# Designing a minibinder against the strand edge and helices of SecB

The binder covers an exposed β-strand of its target, the protein-export chaperone SecB from Lachnospiraceae, together with a neighbouring surface formed largely by helices. The binder has 83 residues. Its second strand pairs with the target strand through backbone hydrogen bonds, while its third helix lies alongside, against a mixture of hydrophobic and polar side chains. Every structure and outcome here is a model's prediction, and no binding has been measured.

Target sequence: MDCVLKLNALVFDDITFKRLGMHSDNELEISFSVSIGTNIADQDIKKVSVKVLGEKREEYSFEIQASGFFSFEGNAEDSIIQQNAVAIVMPYIRSEVSLLTAQPGVEPVVIPPLNIAEMMSDNKR

Starting binder sequence: QKIEIRKKSELSFYEFRERTFKGADGGGEMEIKEFTLTLSEREWKIFSKMSVSELKEFFPFFSDSEIELVKSSIKLVFEAFFQ

Backbone model:
């Protein structure tokens, strides 16, 4: 099976995060957009852009857009090529979203006021 | 214009041609297809369990290949954000 989908370049077109508050019980709403460009003169040249807008009301919002530039060699249906291209771009977006939400989206762990006696016993071993 | 699933589920993919700029896309004219889905966490979970047949009934104006891409994309979103 001689099918090759090559990612020639990946760029982030937009990375935005906004903190709205510290915590909410609201659901995370996701707007997911896929844009697939095919070079008219060469059907094997693709540009696949994925945009994710996320909003957790009163807690945070974010927008990530990434574009992958692909070339394809082999024989496969276009829909399969497109599905695989989106699947290649998505982990880059997920990684950035994880970083953006790691701190603000975590329930605060209230670090208790320092207990001097407890800290001194940690020094004992 | 973007299609929003909550309000505009009856709309099909729209296509347009876009003049490419010099640079990473190699120049030349590109044919562009685009869709947008805006769903809550609960809705992403529900849609992630739908079969192709169920998705076709829910999105009657999508072609077979558009439904395949949508189904694959919904799985990716659910696994990325809601699993």

Substitutions always refer to the binder. Each design is compared with the parent sequence, meaning the best one found up to that point.

## The third helix and its polar border

E31K with S72F is predicted to strengthen binding. In the binder's third helix, Ser72 touches only target Gln83, whereas phenylalanine also reaches Ala87, Met119 and Met120. The ring plausibly buries hydrophobic surface that serine leaves uncovered. On the pairing strand, binder Lys31 keeps the backbone hydrogen bond that glutamate makes with target Thr38. The contacts point toward Phe72, although neither substitution is tested alone. Both enter the parent sequence.

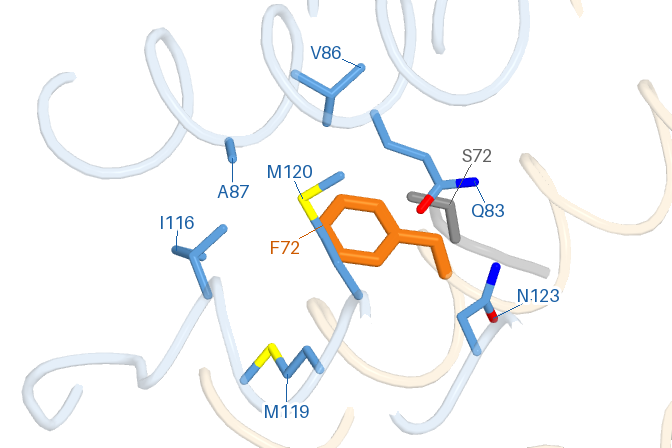
S72F beside target Gln83, Ala87, Met119 and Met120, with the old side chain gray, the new one orange and target residues blue. The close-ups each come from a single predicted structure, whose polar contacts are dashed; the discussion ignores those that don't recur across predictions.

After D25A and E68L, modelled binding stays about level, and the parent sequence stands. Alanine preserves the contact between the binder's loop and target Phe69. Glu68, in the third helix, hydrogen-bonds to target Ser79 but sits near the like charge of target Glu77. Leucine removes both the bond and the repulsion, effects that may cancel.

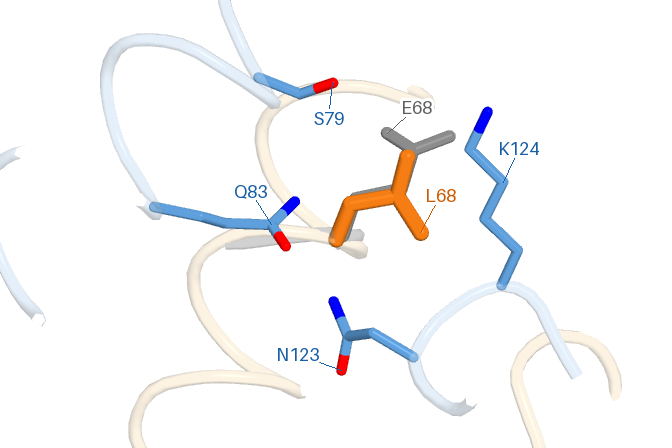
E68L near target Ser79, Gln83 and Asn123.

The design with S40E and E68Y earns a neutral verdict from the model and is set aside. Binder Ser40, at the end of the pairing strand, only grazes the target, while glutamate there approaches the acidic target residues Glu27 and Glu29. Tyr68 gives up the contact with target Ser79 and escapes Glu77, keeping a backbone hydrogen bond to Asn123. Its large ring finds no new partner.

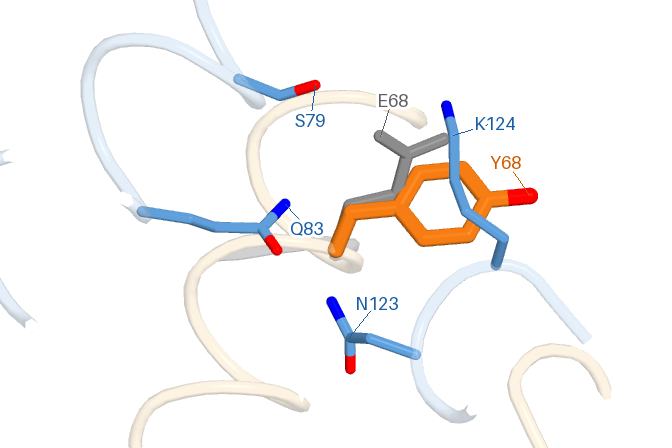
E68Y near target Ser79, Gln83 and Asn123.

## The helix tip and the pairing strand

With E41R and F81E, the complex is predicted to form far less readily. Binder Phe81, at the tip of the third helix, nestles among target Ile30, Val52, Val97, Val109 and Ile111. Glutamate scarcely engages this cluster, probably because burying a charge is costly. Arg41, in the binder's first helix, gains a salt bridge to target Glu107, but that does not rescue the design.

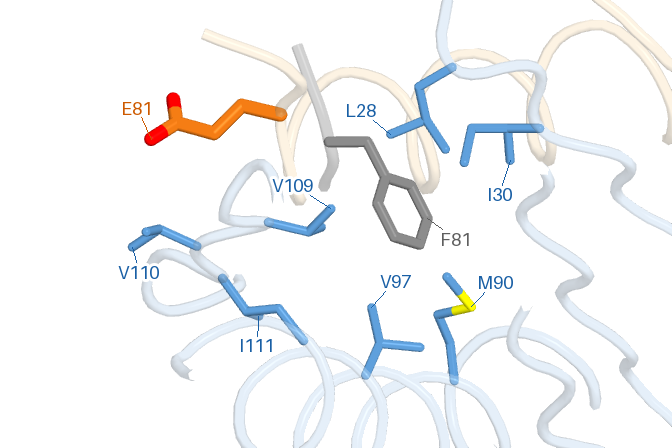
F81E among target Ile30, Val97, Val109 and Ile111.

Predicted binding is also severely impaired in the design combining E34R, F35M, L39M and F81Q. The three strand substitutions preserve the backbone pairing, and binder Arg34 adds a hydrogen bond to target Ser35. Gln81, however, retains only target Val109 from the hydrophobic cluster. Its failure to fill the space suggests that the difficulty at this position goes beyond charge, though the accompanying substitutions may contribute.

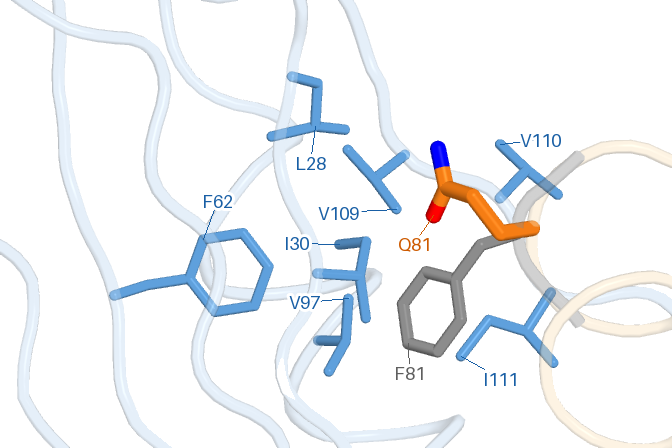
F81Q among target Ile30, Val97, Val109 and Ile111.

G28D, F35L, L39M and K75N together leave predicted binding much as it is, so none is adopted. In the binder's loop, Asp28 gains a hydrogen bond to target Asn39. Leu35 meets target Val34 as phenylalanine does, Met39 keeps the backbone bond to target Ile30, and position 75 remains peripheral. These two strand positions evidently tolerate some exchange of hydrophobic side chains.

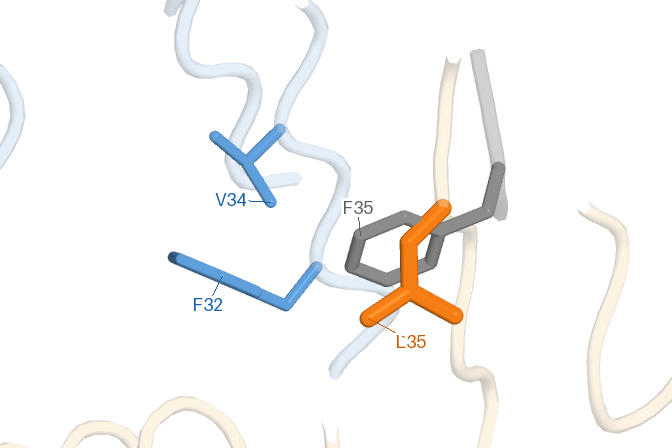
F35L beside target Phe32 and Val34.

Per the model, binding falls steeply after A24R, M30N, L37A and A80L, and the binder cannot be placed reliably. In the parent sequence, binder Ala24 touches target Ala9 and Phe69, and Met30 lies across target Gly37 to Asn39, Lys46 and Lys47. Binder Leu37 pairs with target Phe32, and Ala80 touches target Ile111. Shrinking the strand side chains could remove support, and enlarging the alanines could cause crowding, but the cause cannot be located.

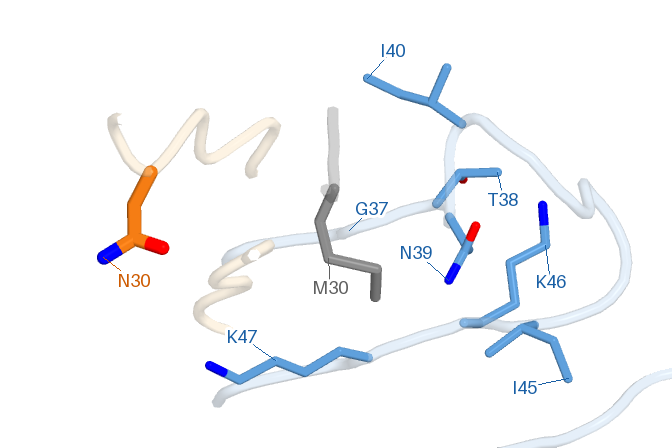
M30N near target Gly37, Thr38, Asn39 and Lys47, with the variant laid onto the earlier design's pose.

## The loop and the helical face

D25F with L39H proves inconsequential in the prediction, and the parent sequence is retained. Binder Phe25 makes less contact with target Phe69 than aspartate does, so placing an aromatic residue near another does not guarantee packing. Binder His39 maintains the bond to target Ile30, as expected of an interaction made by the main chain.

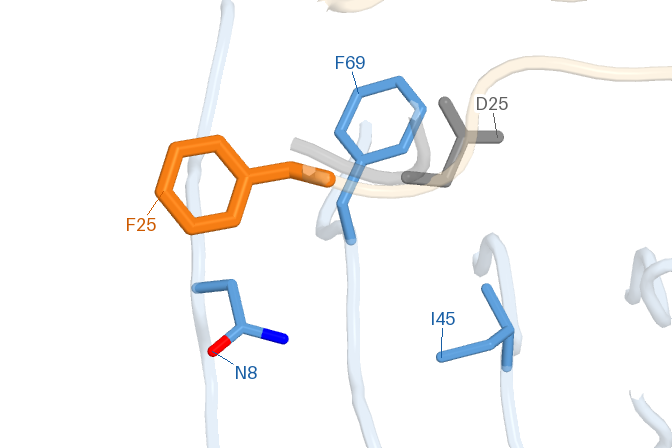
D25F near target Asn8, Ile45 and Phe69.

Upon E29L and F72H, the modelled complex forms less readily. Binder Leu29 reproduces the backbone bond and packing that glutamate makes with target Ile40. His72 hydrogen-bonds to the backbone of target Gln83 but loses Ala87, Met119, Met120 and Asn123. The smaller, more polar ring seems a poor match for the methionines, which supports the earlier reading of Phe72.

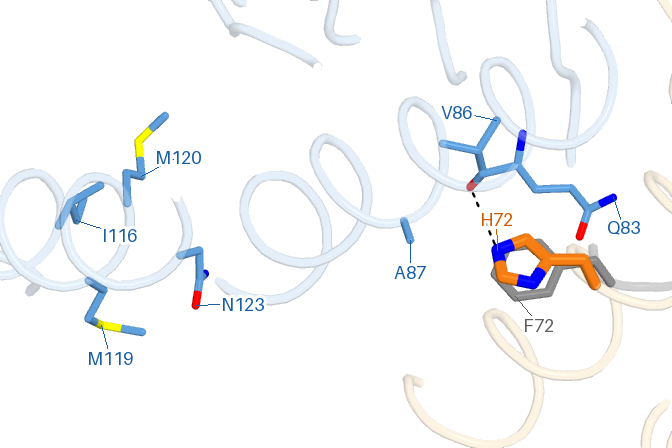
F72H beside target Gln83, Ala87, Met119 and Met120.

The variant carrying R17M, K31N, S65T and E68D is impaired in predicted binding. In the binder's first strand, position 17 trades target Ile40 for Phe69. Asn31 keeps the strand pairing, and Thr65, like serine, only brushes target Ser79. The shorter Asp68 loses its contacts with Ser79, but Tyr68 does so without evident cost. The contacts offer no clear explanation.

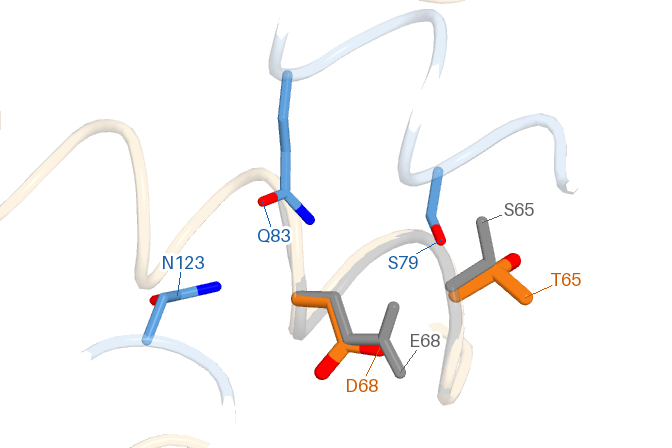
E68D and S65T near target Ser79, Gln83 and Asn123.

## Where the helix meets the strand

I32V, E34D, V77E and E79L are together predicted to weaken binding greatly. Binder Val32 stays marginal, Asp34 still touches target Ser35, and Leu79 still touches target Met119. Position 77 also keeps its neighbours, target Ile30 and Phe32, but now presses a carboxylate against them where valine offers a hydrophobic surface. This mismatch is a likely cause, and it shows that a contact can persist while its chemistry deteriorates.

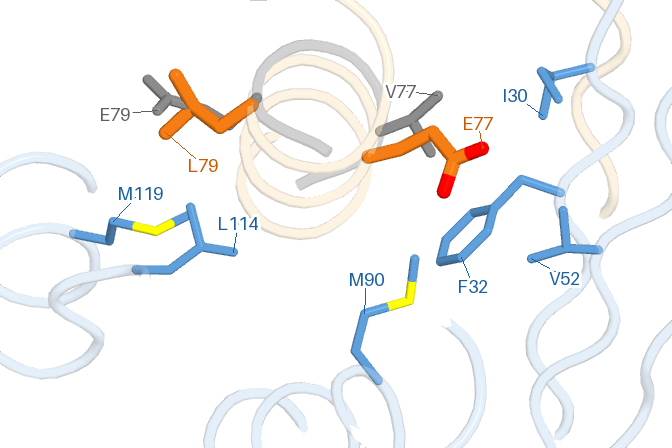
V77E and E79L near target Ile30, Phe32, Met90 and Met119.

Following R17Y, L76D, E79L and F81V, computed binding moves sharply downward, and the binder shifts on the target. Binder Tyr17 meets target Phe69 instead of Ile40. Asp76 leaves target Met119 for Met90 and Arg94, and Leu79 loses Met119 too. Val81 keeps only target Ile30 from the hydrophobic cluster. A charge on the helix face and a smaller residue at its tip could each loosen the helix.

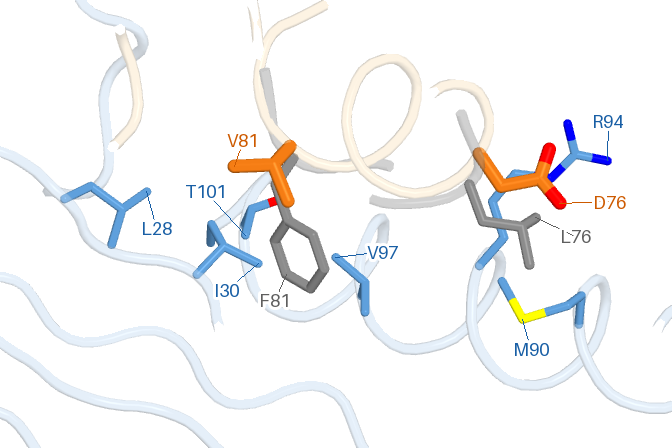
F81V and L76D near target Ile30, Met90, Arg94 and Val97, with the old binder laid onto the new pose.

The model judges R17L with L69Q highly detrimental and finds no trustworthy arrangement of the complex. In the parent sequence, binder Arg17 touches target Ile40, while binder Leu69 sits against target Ile36, Gln82 and Gln83. Leucine may help seal the junction between the target's strand and helix in a way that polar glutamine cannot. Arg17 could also matter, since every design replacing it fares worse.

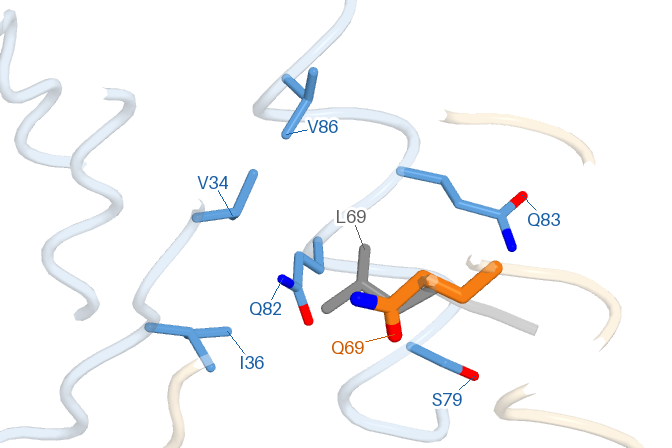
L69Q near target Val34, Ile36, Gln82 and Gln83.

With E34D and F35M, the complex is expected to form much less readily. Binder Asp34 exchanges packing against target Ser35 for a hydrogen bond, and Met35 retains target Val34 while adding Phe32. These modest changes do not explain so large a loss. Aspartate's low strand propensity might contribute, but each substitution has also appeared in another poor design, so the two cannot be separated.

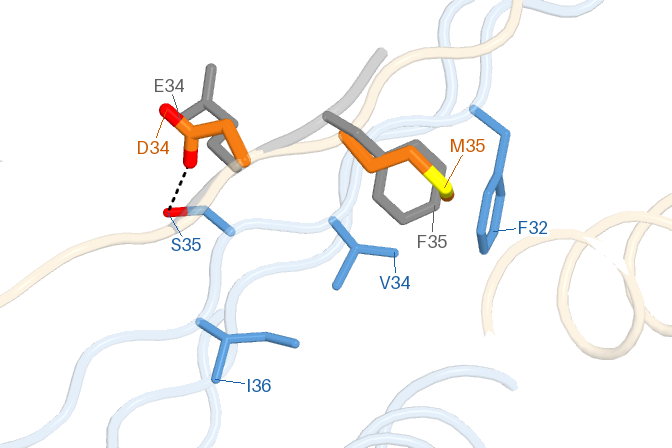
F35M and E34D beside target Phe32, Val34 and Ser35.

## The strand and helix beside the acidic patch

Predicted binding is improved in the design with F21E, F35L, E68S and S73I. Binder Ser68 removes the like charge near target Glu77 and trades the hydrogen bond to Ser79 for bonds to Gln83 and Asn123. Ile73 offers target Phe32 more hydrophobic surface than serine does. Leu35 keeps the backbone pairing with target Val34, and position 21 has no stable target contact before or after. Nearby, binder Lys33 gains a salt bridge to target Asp78. The credit is shared, and all four substitutions enter the parent sequence.

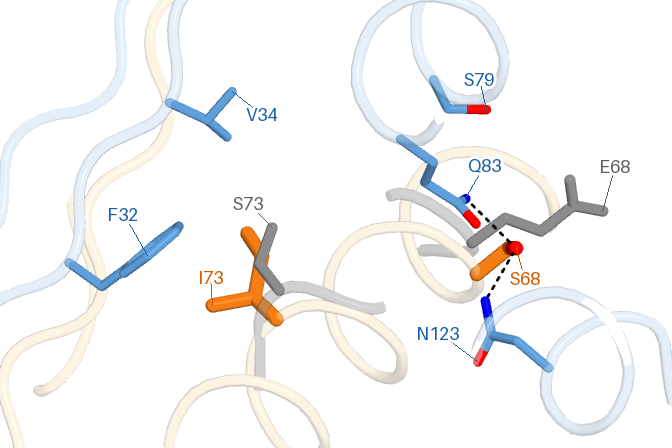
E68S and S73I near target Phe32, Ser79, Gln83 and Asn123.

L37A, L39I, E41M and F82R are predicted to weaken binding markedly against this new parent sequence. Binder Ala37 and Ile39 preserve the strand pairing, but Met41 loses glutamate's hydrogen bonds to target Glu27 and Leu28. Binder Phe82 covers target Leu28 and Ile30, whereas arginine makes no lasting contact. That end of the interface probably comes loose, and the shortened side chain at 37 may also weaken the binder's fold.

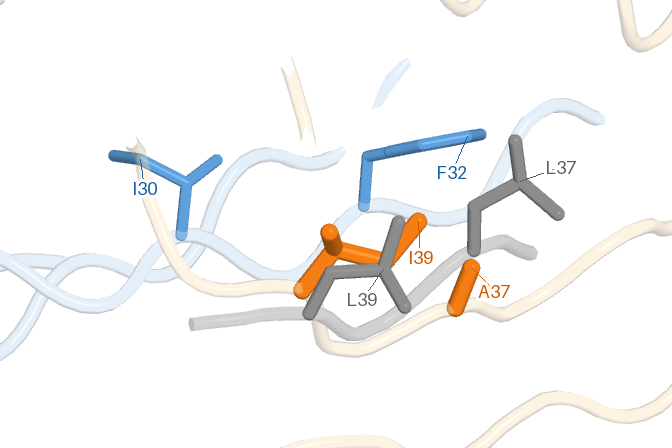
L37A and L39I beside target Ile30 and Phe32.

After K33Y and S68E, modelled binding moves downward. Binder Tyr33 keeps the backbone bond to target Ile36 but loses lysine's salt bridge to Asp78. Restoring Glu68 recovers the hydrogen bond to target Ser79, gives up the one to Gln83 and brings back the like charge near Glu77. Both substitutions make the binder more negative beside an acidic patch, a reasonable explanation for the decline.

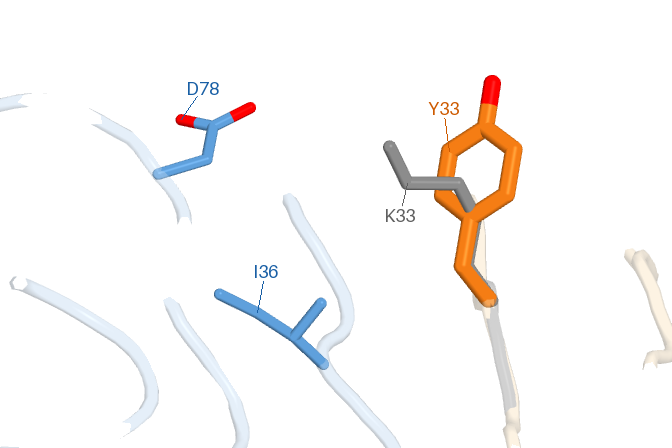
K33Y beside target Ile36 and Asp78.

## The whole interface

The best design carries F21E, E31K, F35L, E68S, S72F and S73I. Its predicted binding is far better than that of the starting binder, and its interface is modelled with confidence.

Final binder sequence: QKIEIRKKSELSFYEFRERTEKGADGGGEMKIKELTLTLSEREWKIFSKMSVSELKEFFPFFSDSEISLVKFIIKLVFEAFFQ

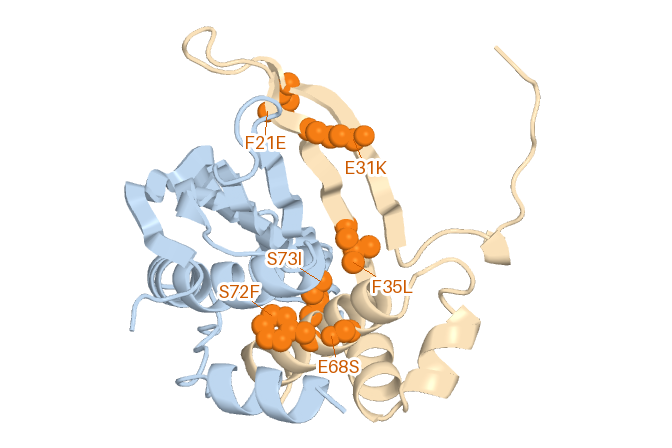
The final complex, with the target pale blue, the binder pale orange and the side chains that differ from the start as orange spheres.

The predictions favor a binder whose positions 29 to 39 pair with the target strand from Ile30 to Ile40. Some side chains along this stretch can vary, but designs with Asn30, Asp34, Met35 or Ala37 fare poorly.

Beside the strand, they favor a continuous hydrophobic face on the binder's third helix, built from Leu69, Ile73, Leu76 and Val77. Large aromatic side chains complete it: Phe72 against the target's methionines, Phe81 in the cluster around target Ile30, and Phe82 over target Leu28. At the acidic border formed by target Glu77 and Asp78, they favor a positive residue at binder position 33 and a small, neutral hydrogen-bonding one at 68.

Because the substitutions come in groups, these preferences remain inferences. The most consistent warning is against placing charged, polar or undersized side chains on the helix's hydrophobic face, even when a new hydrogen bond or salt bridge appears in exchange.